Design review of a nanobody against epoxide hydrolase EphG

Target, bacterial epoxide hydrolase EphG: MSADTPLAIAQSFLKAMEPLDYDTALKLVAPDCTYINPPPIGAVTGPAGIRAVLEPFFAPTLENEFRILRAAVSGDVVCLERLDRHKLADKWVELPVTGIFEIHDGLITYWRDYFDAATILNQWPRG

Starting nanobody (VHH): QVQLVESGGGSVQAGGSLRLSCAASGSGFIIYITGWYRQAPGKQRELVAAISRGGATEYADFVKGRFTISRDNAKNTVYLQMNSLKPEDTAVYYCKAKIGYRGSLPPPEYYWGQGTQVTVSS

A model of the two together, with the target as the first chain:
């Protein structure tokens, strides 16, 4: 069973998000999952809340790669050091991210990303 | 195994229009991004336009608003509407898609279609 460990579940979620396969990704998310980003985004709840944050953010991306650099696991808690890479028109944008996931009963119940918001906002299209 | 099938090529006079289609056949796959490329005799293959699963688009500078790429997710088909065609648009047009399967393995790979000829006469 490929998604039976907390690490495998977190990896599967990120893998599904590379092609923006929200249907597959969000099936791994608990209905009351807490998803936290640095300000000004803050915290949202559940699959619908997560989609509402991610869909507008990823709308300009042509390709996404969520490169895992290091992983540490303690029980149900997964820590992933990542380099998130996004292809926009004419450039790649890179963002170092550290994320914390908690997994219970095969579902993500907590997801918090730590990153420098200015690094990504200064490179992102304004509209 | 996924196959990409181009259609819609042909001959047209300058100023005319053509609509190319790229359909992905098969099941169990997910398409990350699809692009149209073209190759004229003696030239290198070059990007014309690309569209991601999320709908983001990229166009080569020579397109200058004449071509529009679009996607029908229900049919796994990507279209290239080519308007105001010029003799210099004459080339074989290829569709290229980055395709993977749900799960971790294997990694997604690029696939090419067979190409469809577009000929624009003056």
């Amino acid at each position: 069973m490929s998604a039976d460990t907390p690490l495998a579940i977190a990896q599967s979620f990120l893998k599904a998000m590379e092609p923006l396969d929200y249907d597959t990704a969000l099936k791994l998310v608990a209905p009351d999952c807490t998803y936290i980003n640095p300000p000004p985004i803050g915290a949202v709840t559940g699959p619908a809340g997560i989609r509402a944050v991610l869909e507008p953010f990823f709308a300009p991306t042509l390709e996404n790669e969520f490169r895992i650099l290091r992983a540490a696991v303690s029980g149900d808690v997964v820590c992933l050091e990542r380099l998130d890479r996004h292809k926009l028109a004419d450039k790649w944008v890179e963002l170092p991210v550290t994320g914390i996931f908690e997994i219970h009963d095969g579902l993500i119940t907590y997801w918090r990303d730590y990153f420098d918001a200015a690094t990504i906002l200064n490179q992102w299209p304004r509209g | 195994q996924v196959q990409l099938v181009e259609s819609g090529g042909g001959s047209v006079q300058a100023g005319g229009s053509l609509r190319l289609s790229c359909a992905a056949s098969g099941s169990g796959f997910i398409i990350y991004i699809t692009g149209w490329y073209r190759q004229a005799p003696g030239k290198q293959r070059e990007l014309v336009a690309a569209i991601s699963r999320g709908g983001a688009t990229e166009y080569a500078d020579f397109v200058k608003g004449r071509f529009t790429i679009s996607r029908d997710n229900a049919k796994n088909t990507v279209y290239l509407q080519m308007n105001s065609l010029k003799p210099e648009d004459t080339a074989v047009y290829y569709c290229k898609a980055k395709i993977g399967y749900r799960g971790s393995l294997p990694p997604p790979e690029y696939y090419w279609g067979q190409g469809t000829q577009v000929t624009v006469s003056s």

The site on EphG has two main patches. One combines helical Gln11, Lys15 and Glu18 with the loop from Pro19 to Asp21. The other runs from Pro60 and Thr61 into strand residues Leu62 and Glu63, with Lys87 nearby. Numbering is sequential along each chain and follows no antibody scheme. All structures and outcomes are computed rather than measured, with each effect judged by comparing predicted interfaces.

At the first patch, the starting binder's Ile30 and Tyr32 lie against target Pro19, and its Arg102 forms a salt bridge with target Asp21. At the second, binder Ile33, Ser52, Ala56 and Glu58 gather around target Leu62. Binder Glu58 also pairs with target Lys87, while binder Lys98 and Tyr110 make polar contacts with target Glu63. Every substitution is made in the binder, and each design is compared with its parent, the best design up to that point.

Design 1. The CDR3 substitution p.Tyr101Arg gives a predicted gain. Neither tyrosine nor arginine keeps a consistent contact with the target here, but binder Leu105 newly rests against target Gln11. The effect may therefore be indirect, perhaps a shift in how the loop sits. Arg101 is carried forward.

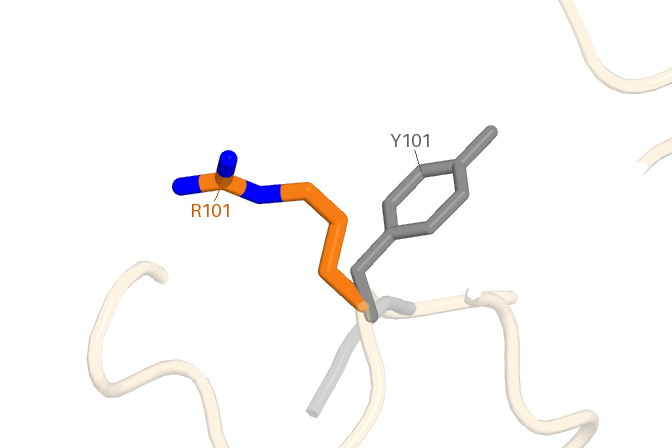
Close-up of p.Tyr101Arg, with the old side chain gray and the new one orange; target residues, blue in close-ups, are too distant to be drawn here. Throughout, dashed lines are the polar contacts of just the one model drawn; the text follows the consensus of the predictions, so the two can differ.

Design 2. Combining p.Arg102Pro and p.Tyr110Asp in CDR3 produces a large predicted loss. In the parent, Arg102 pairs with target Asp21 and Tyr110 just grazes target Glu63; the variant cannot be placed reliably on the target. Proline removes a positive charge, and aspartate may bring a negative one near Glu63. Either could hurt, and this design does not separate them. The parent stays.

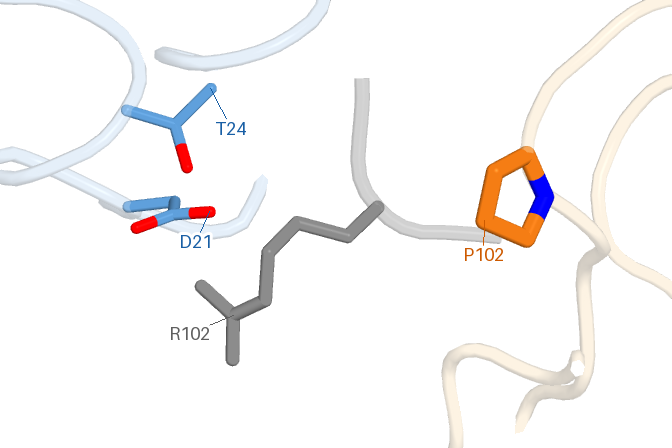
The p.Arg102Pro substitution laid onto the parent's pose, with target Asp21 and Thr24.

Design 3. With p.Arg53Trp in CDR2 and p.Lys98His in CDR3, the design ranks far lower. The parent's Arg53 lies against target Pro19 and its Lys98 forms a salt bridge with target Glu63, while the variant has no dependable predicted arrangement. Histidine is shorter than lysine and mostly neutral, so it probably cannot keep the bridge, and tryptophan may be too bulky beside Pro19. Their separate effects are unknown, and neither is kept.

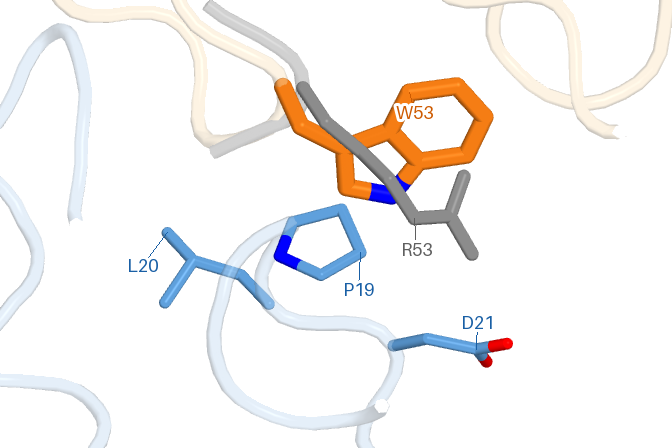
The p.Arg53Trp substitution laid onto the parent's pose, with target Pro19, Leu20 and Asp21.

Design 4. In CDR2, p.Ala50Trp is computed to be strongly unfavorable. Ala50 makes only marginal contact with target Leu62, and with tryptophan the binder's position becomes uncertain. A light contact need not mean there is room to fill: the large indole ring probably crowds Leu62 or the binder residues around it. Alanine remains.

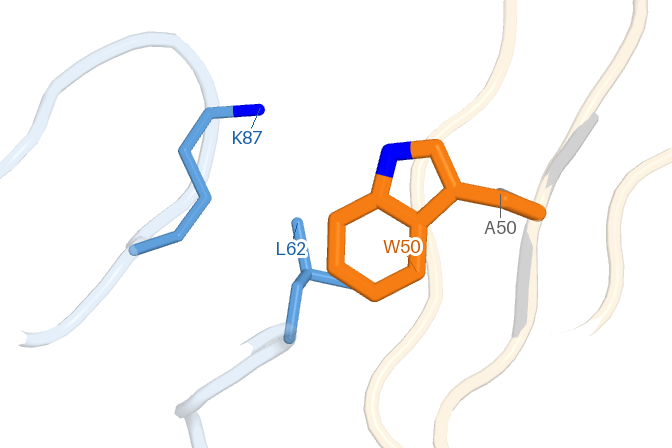
The p.Ala50Trp substitution laid onto the parent's pose, with target Leu62 and Lys87.

Design 5. On its own, p.Arg102Pro brings a large predicted loss. The arginine that pairs with target Asp21 is gone, and no trustworthy complex emerges. This substitution is thus enough for a loss like that of design 2, though that does not show p.Tyr110Asp to be harmless. The missing charge is a likely cause, and proline may also distort the CDR3 backbone. Arg102 is retained.

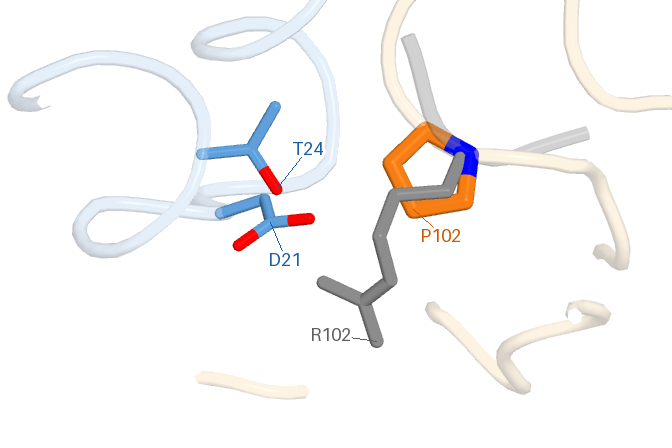
Close-up of p.Arg102Pro with target Asp21 and Thr24.

Design 6. The CDR1 substitution p.Tyr32Phe ranks far below the parent. Tyr32 lies against target Glu18 and Pro19, whereas the phenylalanine variant cannot be positioned with confidence. Only the hydroxyl group differs, which suggests that it matters, perhaps by suiting the polar surroundings of Glu18 or by supporting the binder's own loops. The contacts alone do not explain so large an effect. Tyrosine stays.

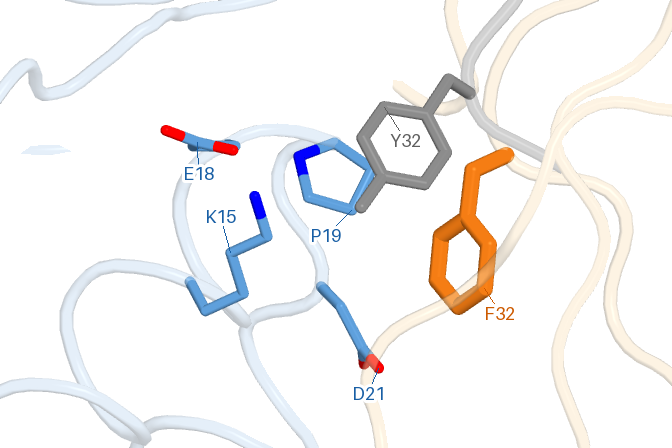
Close-up of p.Tyr32Phe with target Lys15, Glu18, Pro19 and Asp21.

Design 7. In CDR2, p.Ser52Ala is computed to be favorable. Serine hydrogen-bonds to the backbone of target Thr61 and touches target Leu62; alanine keeps only the Leu62 contact. Binder Ala56 also loses contact with target Thr61, and binder Leu105 with target Gln11. A small nonpolar group may suit the leucine better than a hydroxyl, whose hydrogen bond has to repay the cost of shedding water. This design, with Ala52 and Arg101, becomes the parent.

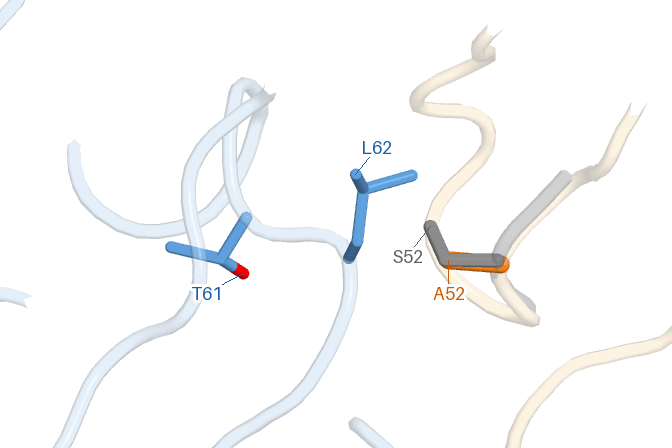
Close-up of p.Ser52Ala with target Thr61 and Leu62.

Design 8. Together, p.Tyr32Glu and p.Arg53Tyr give a large predicted loss. In the parent, Tyr32 meets target Glu18 and Pro19, while Arg53 rests against Pro19 and forms a salt bridge with target Asp21. The variant's placement is too uncertain to read contacts from. Both substitutions make the binder more negative opposite an acidic patch, a plausible cause that cannot be pinned on either alone. Both are dropped.

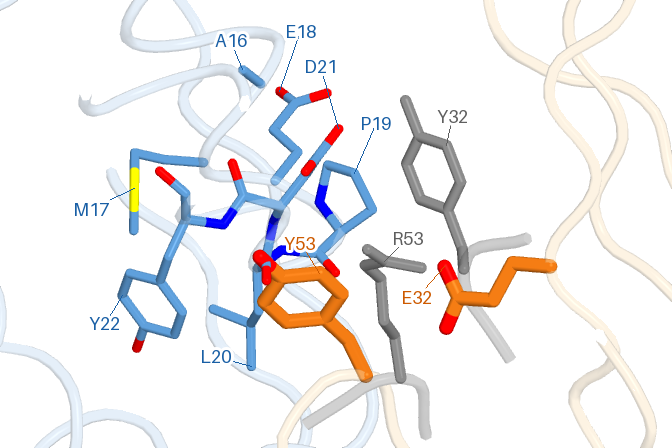
The p.Arg53Tyr and p.Tyr32Glu substitutions laid onto the parent's pose, with target residues including Glu18, Pro19 and Asp21.

Design 9. With p.Thr57Phe in CDR2 and p.Pro106Gln in CDR3, the design ranks far higher. Position 57 only brushes target Leu62, before and after. Pro106 has a faint contact with target Lys15, whereas Gln106 hydrogen-bonds to it through the binder's backbone, and binder Leu105 now settles against target Gln11 and Lys15. Replacing proline may free the loop to lie along the helix. The visible changes are in CDR3, but neither substitution is tested alone, so the gain belongs to the pair. Both are carried forward.

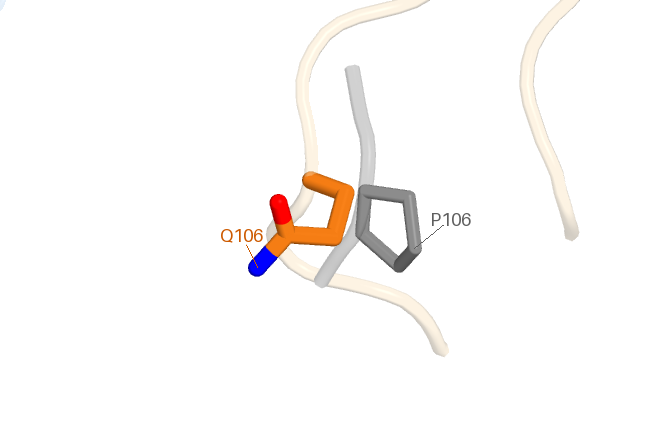
Close-up of p.Pro106Gln, with no target residue near enough to be drawn.

Design 10. The substitution p.Ala52Leu is computed to be highly unfavorable. Ala52 sits directly against target Leu62, and the leucine variant finds no reliable fit. Since alanine outranks both serine and leucine, the position appears to favor a nonpolar group only if it is small. The parent keeps Ala52.

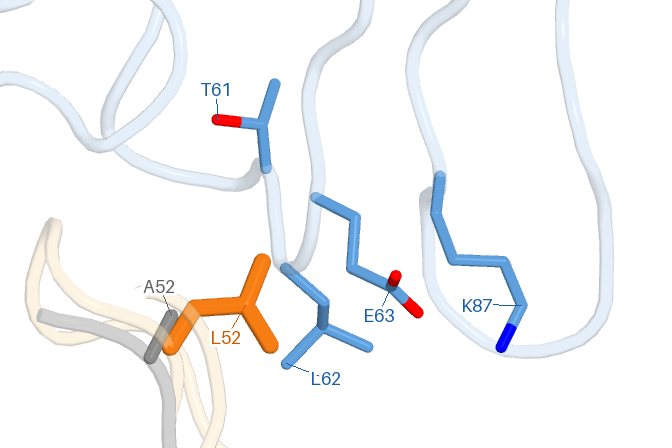
The p.Ala52Leu substitution laid onto the parent's pose, with target Thr61, Leu62, Glu63 and Lys87.

Design 11. In CDR1, p.Ile31Tyr leads to a large predicted loss. Ile31 has no persistent target contact, and tyrosine adds just a glancing one with target Pro19, which does not explain the result. Isoleucine may help to position its neighbors Ile30 and Tyr32, both of which touch the target. It is left in place.

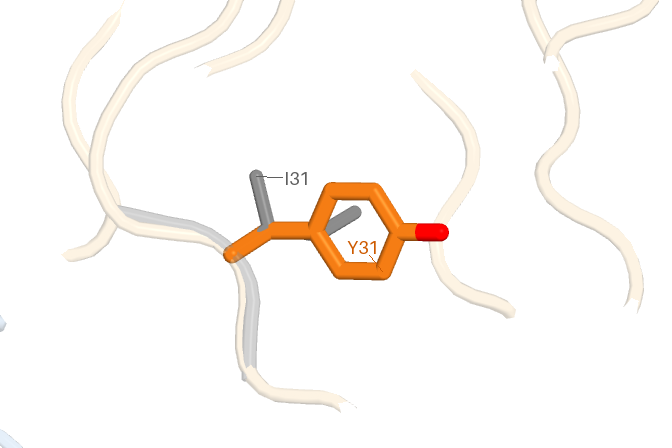
Close-up of p.Ile31Tyr, with no target residue near enough to be drawn.

Design 12. At the same position, p.Ile31Pro ranks lower than the parent. Proline also skims target Pro19, where isoleucine makes no lasting contact, and the penalty is milder than for tyrosine. Losses with two such different replacements are consistent with Ile31 supporting the shape of CDR1. The parent is unchanged.

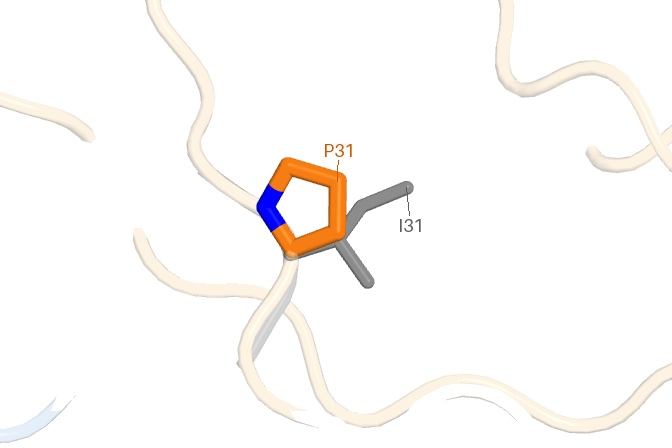
Close-up of p.Ile31Pro, with no target residue within drawing range.

Design 13. The CDR3 substitution p.Pro108Asp is computed to be strongly unfavorable. Proline lightly contacts target Lys15; aspartate forms a salt bridge with that lysine but also comes close to the negative charge of target Glu18. Repulsion, the loss of proline's rigidity, or both may outweigh the new bridge. A charge aimed at one residue has to suit its neighbors too. Pro108 stays.

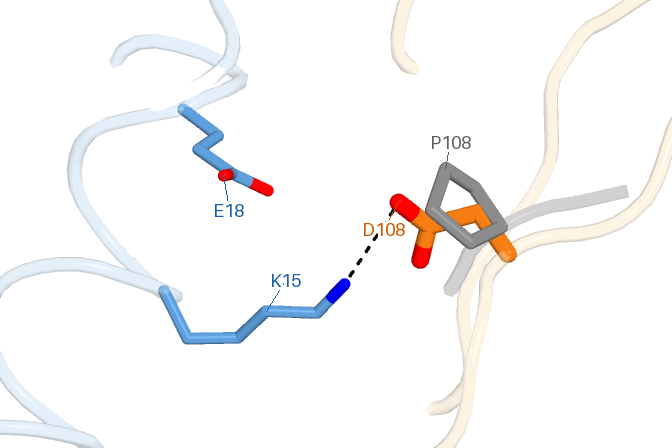
Close-up of p.Pro108Asp with target Lys15 and Glu18.

Design 14. With p.Phe57Ile in CDR2, the design ranks about level with the parent. Both side chains make only slight contact with target Leu62, so an aromatic ring seems unnecessary here. This fits a larger role for position 106 in design 9 without proving it, since both residues are more hydrophobic than the original threonine. Phe57 is retained.

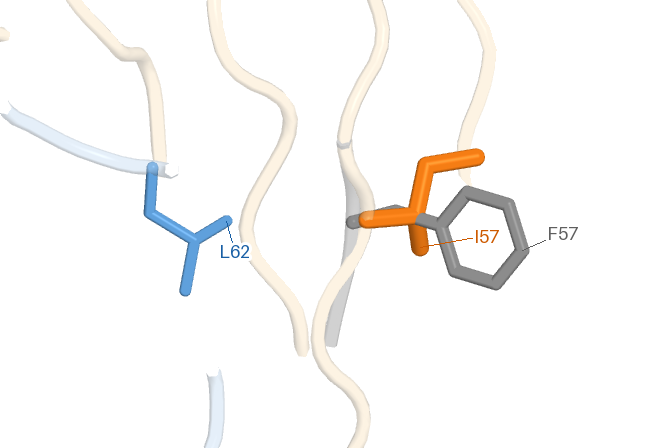
Close-up of p.Phe57Ile with target Leu62.

Design 15. Pairing p.Ala56Tyr with p.Arg102Val results in a large predicted loss. The parent's Ala56 fits against target Pro60 and Leu62, and its Arg102 bridges to target Asp21; the variant yields no credible arrangement. Valine cannot form that bridge, which echoes the proline results, but tyrosine may also crowd the target near Pro60. The two effects cannot be separated, and neither substitution is kept.

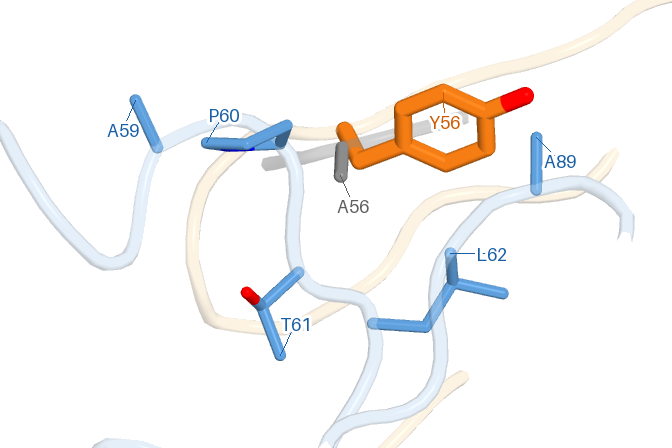
Close-up of p.Ala56Tyr with target Ala59, Pro60, Thr61, Leu62 and Ala89.

Design 16. The combination of p.Tyr32Arg and p.Arg53Lys ranks far lower. Like tyrosine, Arg32 lies against target Pro19, and it adds a salt bridge with target Glu18. Lys53, however, gives up arginine's close contact with Pro19 and its bridge to target Asp21, and only skirts that loop. Binder Tyr110 also loses its hydrogen bond to target Glu63. The new charge pair apparently does not repay these losses, though neither substitution can be blamed alone. The parent stands.

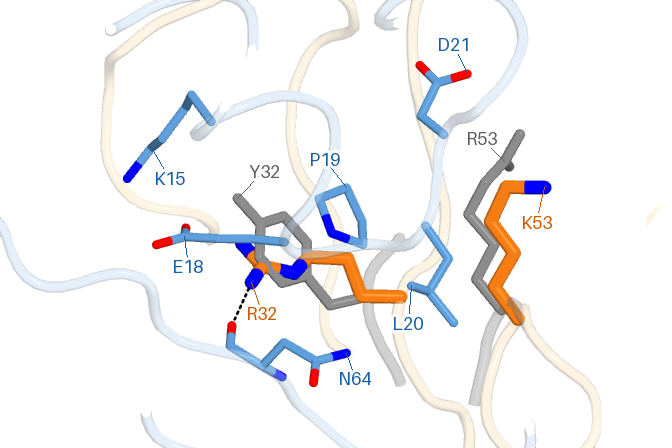
Close-up of p.Tyr32Arg and p.Arg53Lys with target residues including Glu18, Pro19, Leu20 and Asp21.

The best overall is design 9, which carries p.Ser52Ala, p.Thr57Phe, p.Tyr101Arg and p.Pro106Gln. It ranks far higher than the starting nanobody, and its interface is predicted with confidence.

Final sequence: QVQLVESGGGSVQAGGSLRLSCAASGSGFIIYITGWYRQAPGKQRELVAAIARGGAFEYADFVKGRFTISRDNAKNTVYLQMNSLKPEDTAVYYCKAKIGRRGSLQPPEYYWGQGTQVTVSS

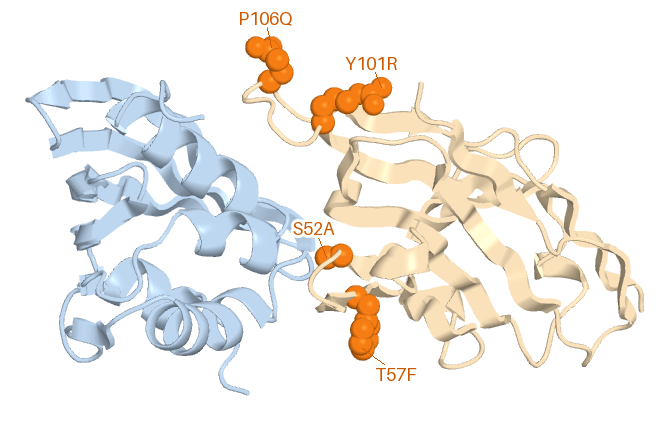
The whole final complex, with the target pale blue, the binder pale orange and the side chains that differ from the start shown as orange spheres.

Around target Glu18, Pro19 and Asp21, the predictions favor close packing flanked by positive charge. Binder Ile30 and Tyr32 cover the proline, with tyrosine strongly preferred to phenylalanine, while Arg53 and Arg102 both pair with Asp21. Around target Leu62, they favor a snug surface made from binder Ile33, Glu58 and the small residues Ala52 and Ala56; the starting bridge from Glu58 to target Lys87 is absent from the final model. Target Glu63 is met by a positive charge, binder Lys98, and a hydrogen bond donor, binder Tyr110. The case for positions 53, 56, 98 and 110 rests on contacts and paired substitutions, and that for 30, 33 and 58 on contacts alone.

Along the target helix, the predictions favor a CDR3 that lays the nonpolar Leu105 against Gln11 and Lys15 and offers Lys15 a backbone hydrogen bond, as seen with binder Arg101 and Gln106 present. Binder position 57 accepts phenylalanine or isoleucine. The predictions argue against bulk at binder positions 50 and 52, proline at 102, an acid at 108 near target Glu18, and tyrosine or proline in place of Ile31, even though that isoleucine makes no consistent contact with the target.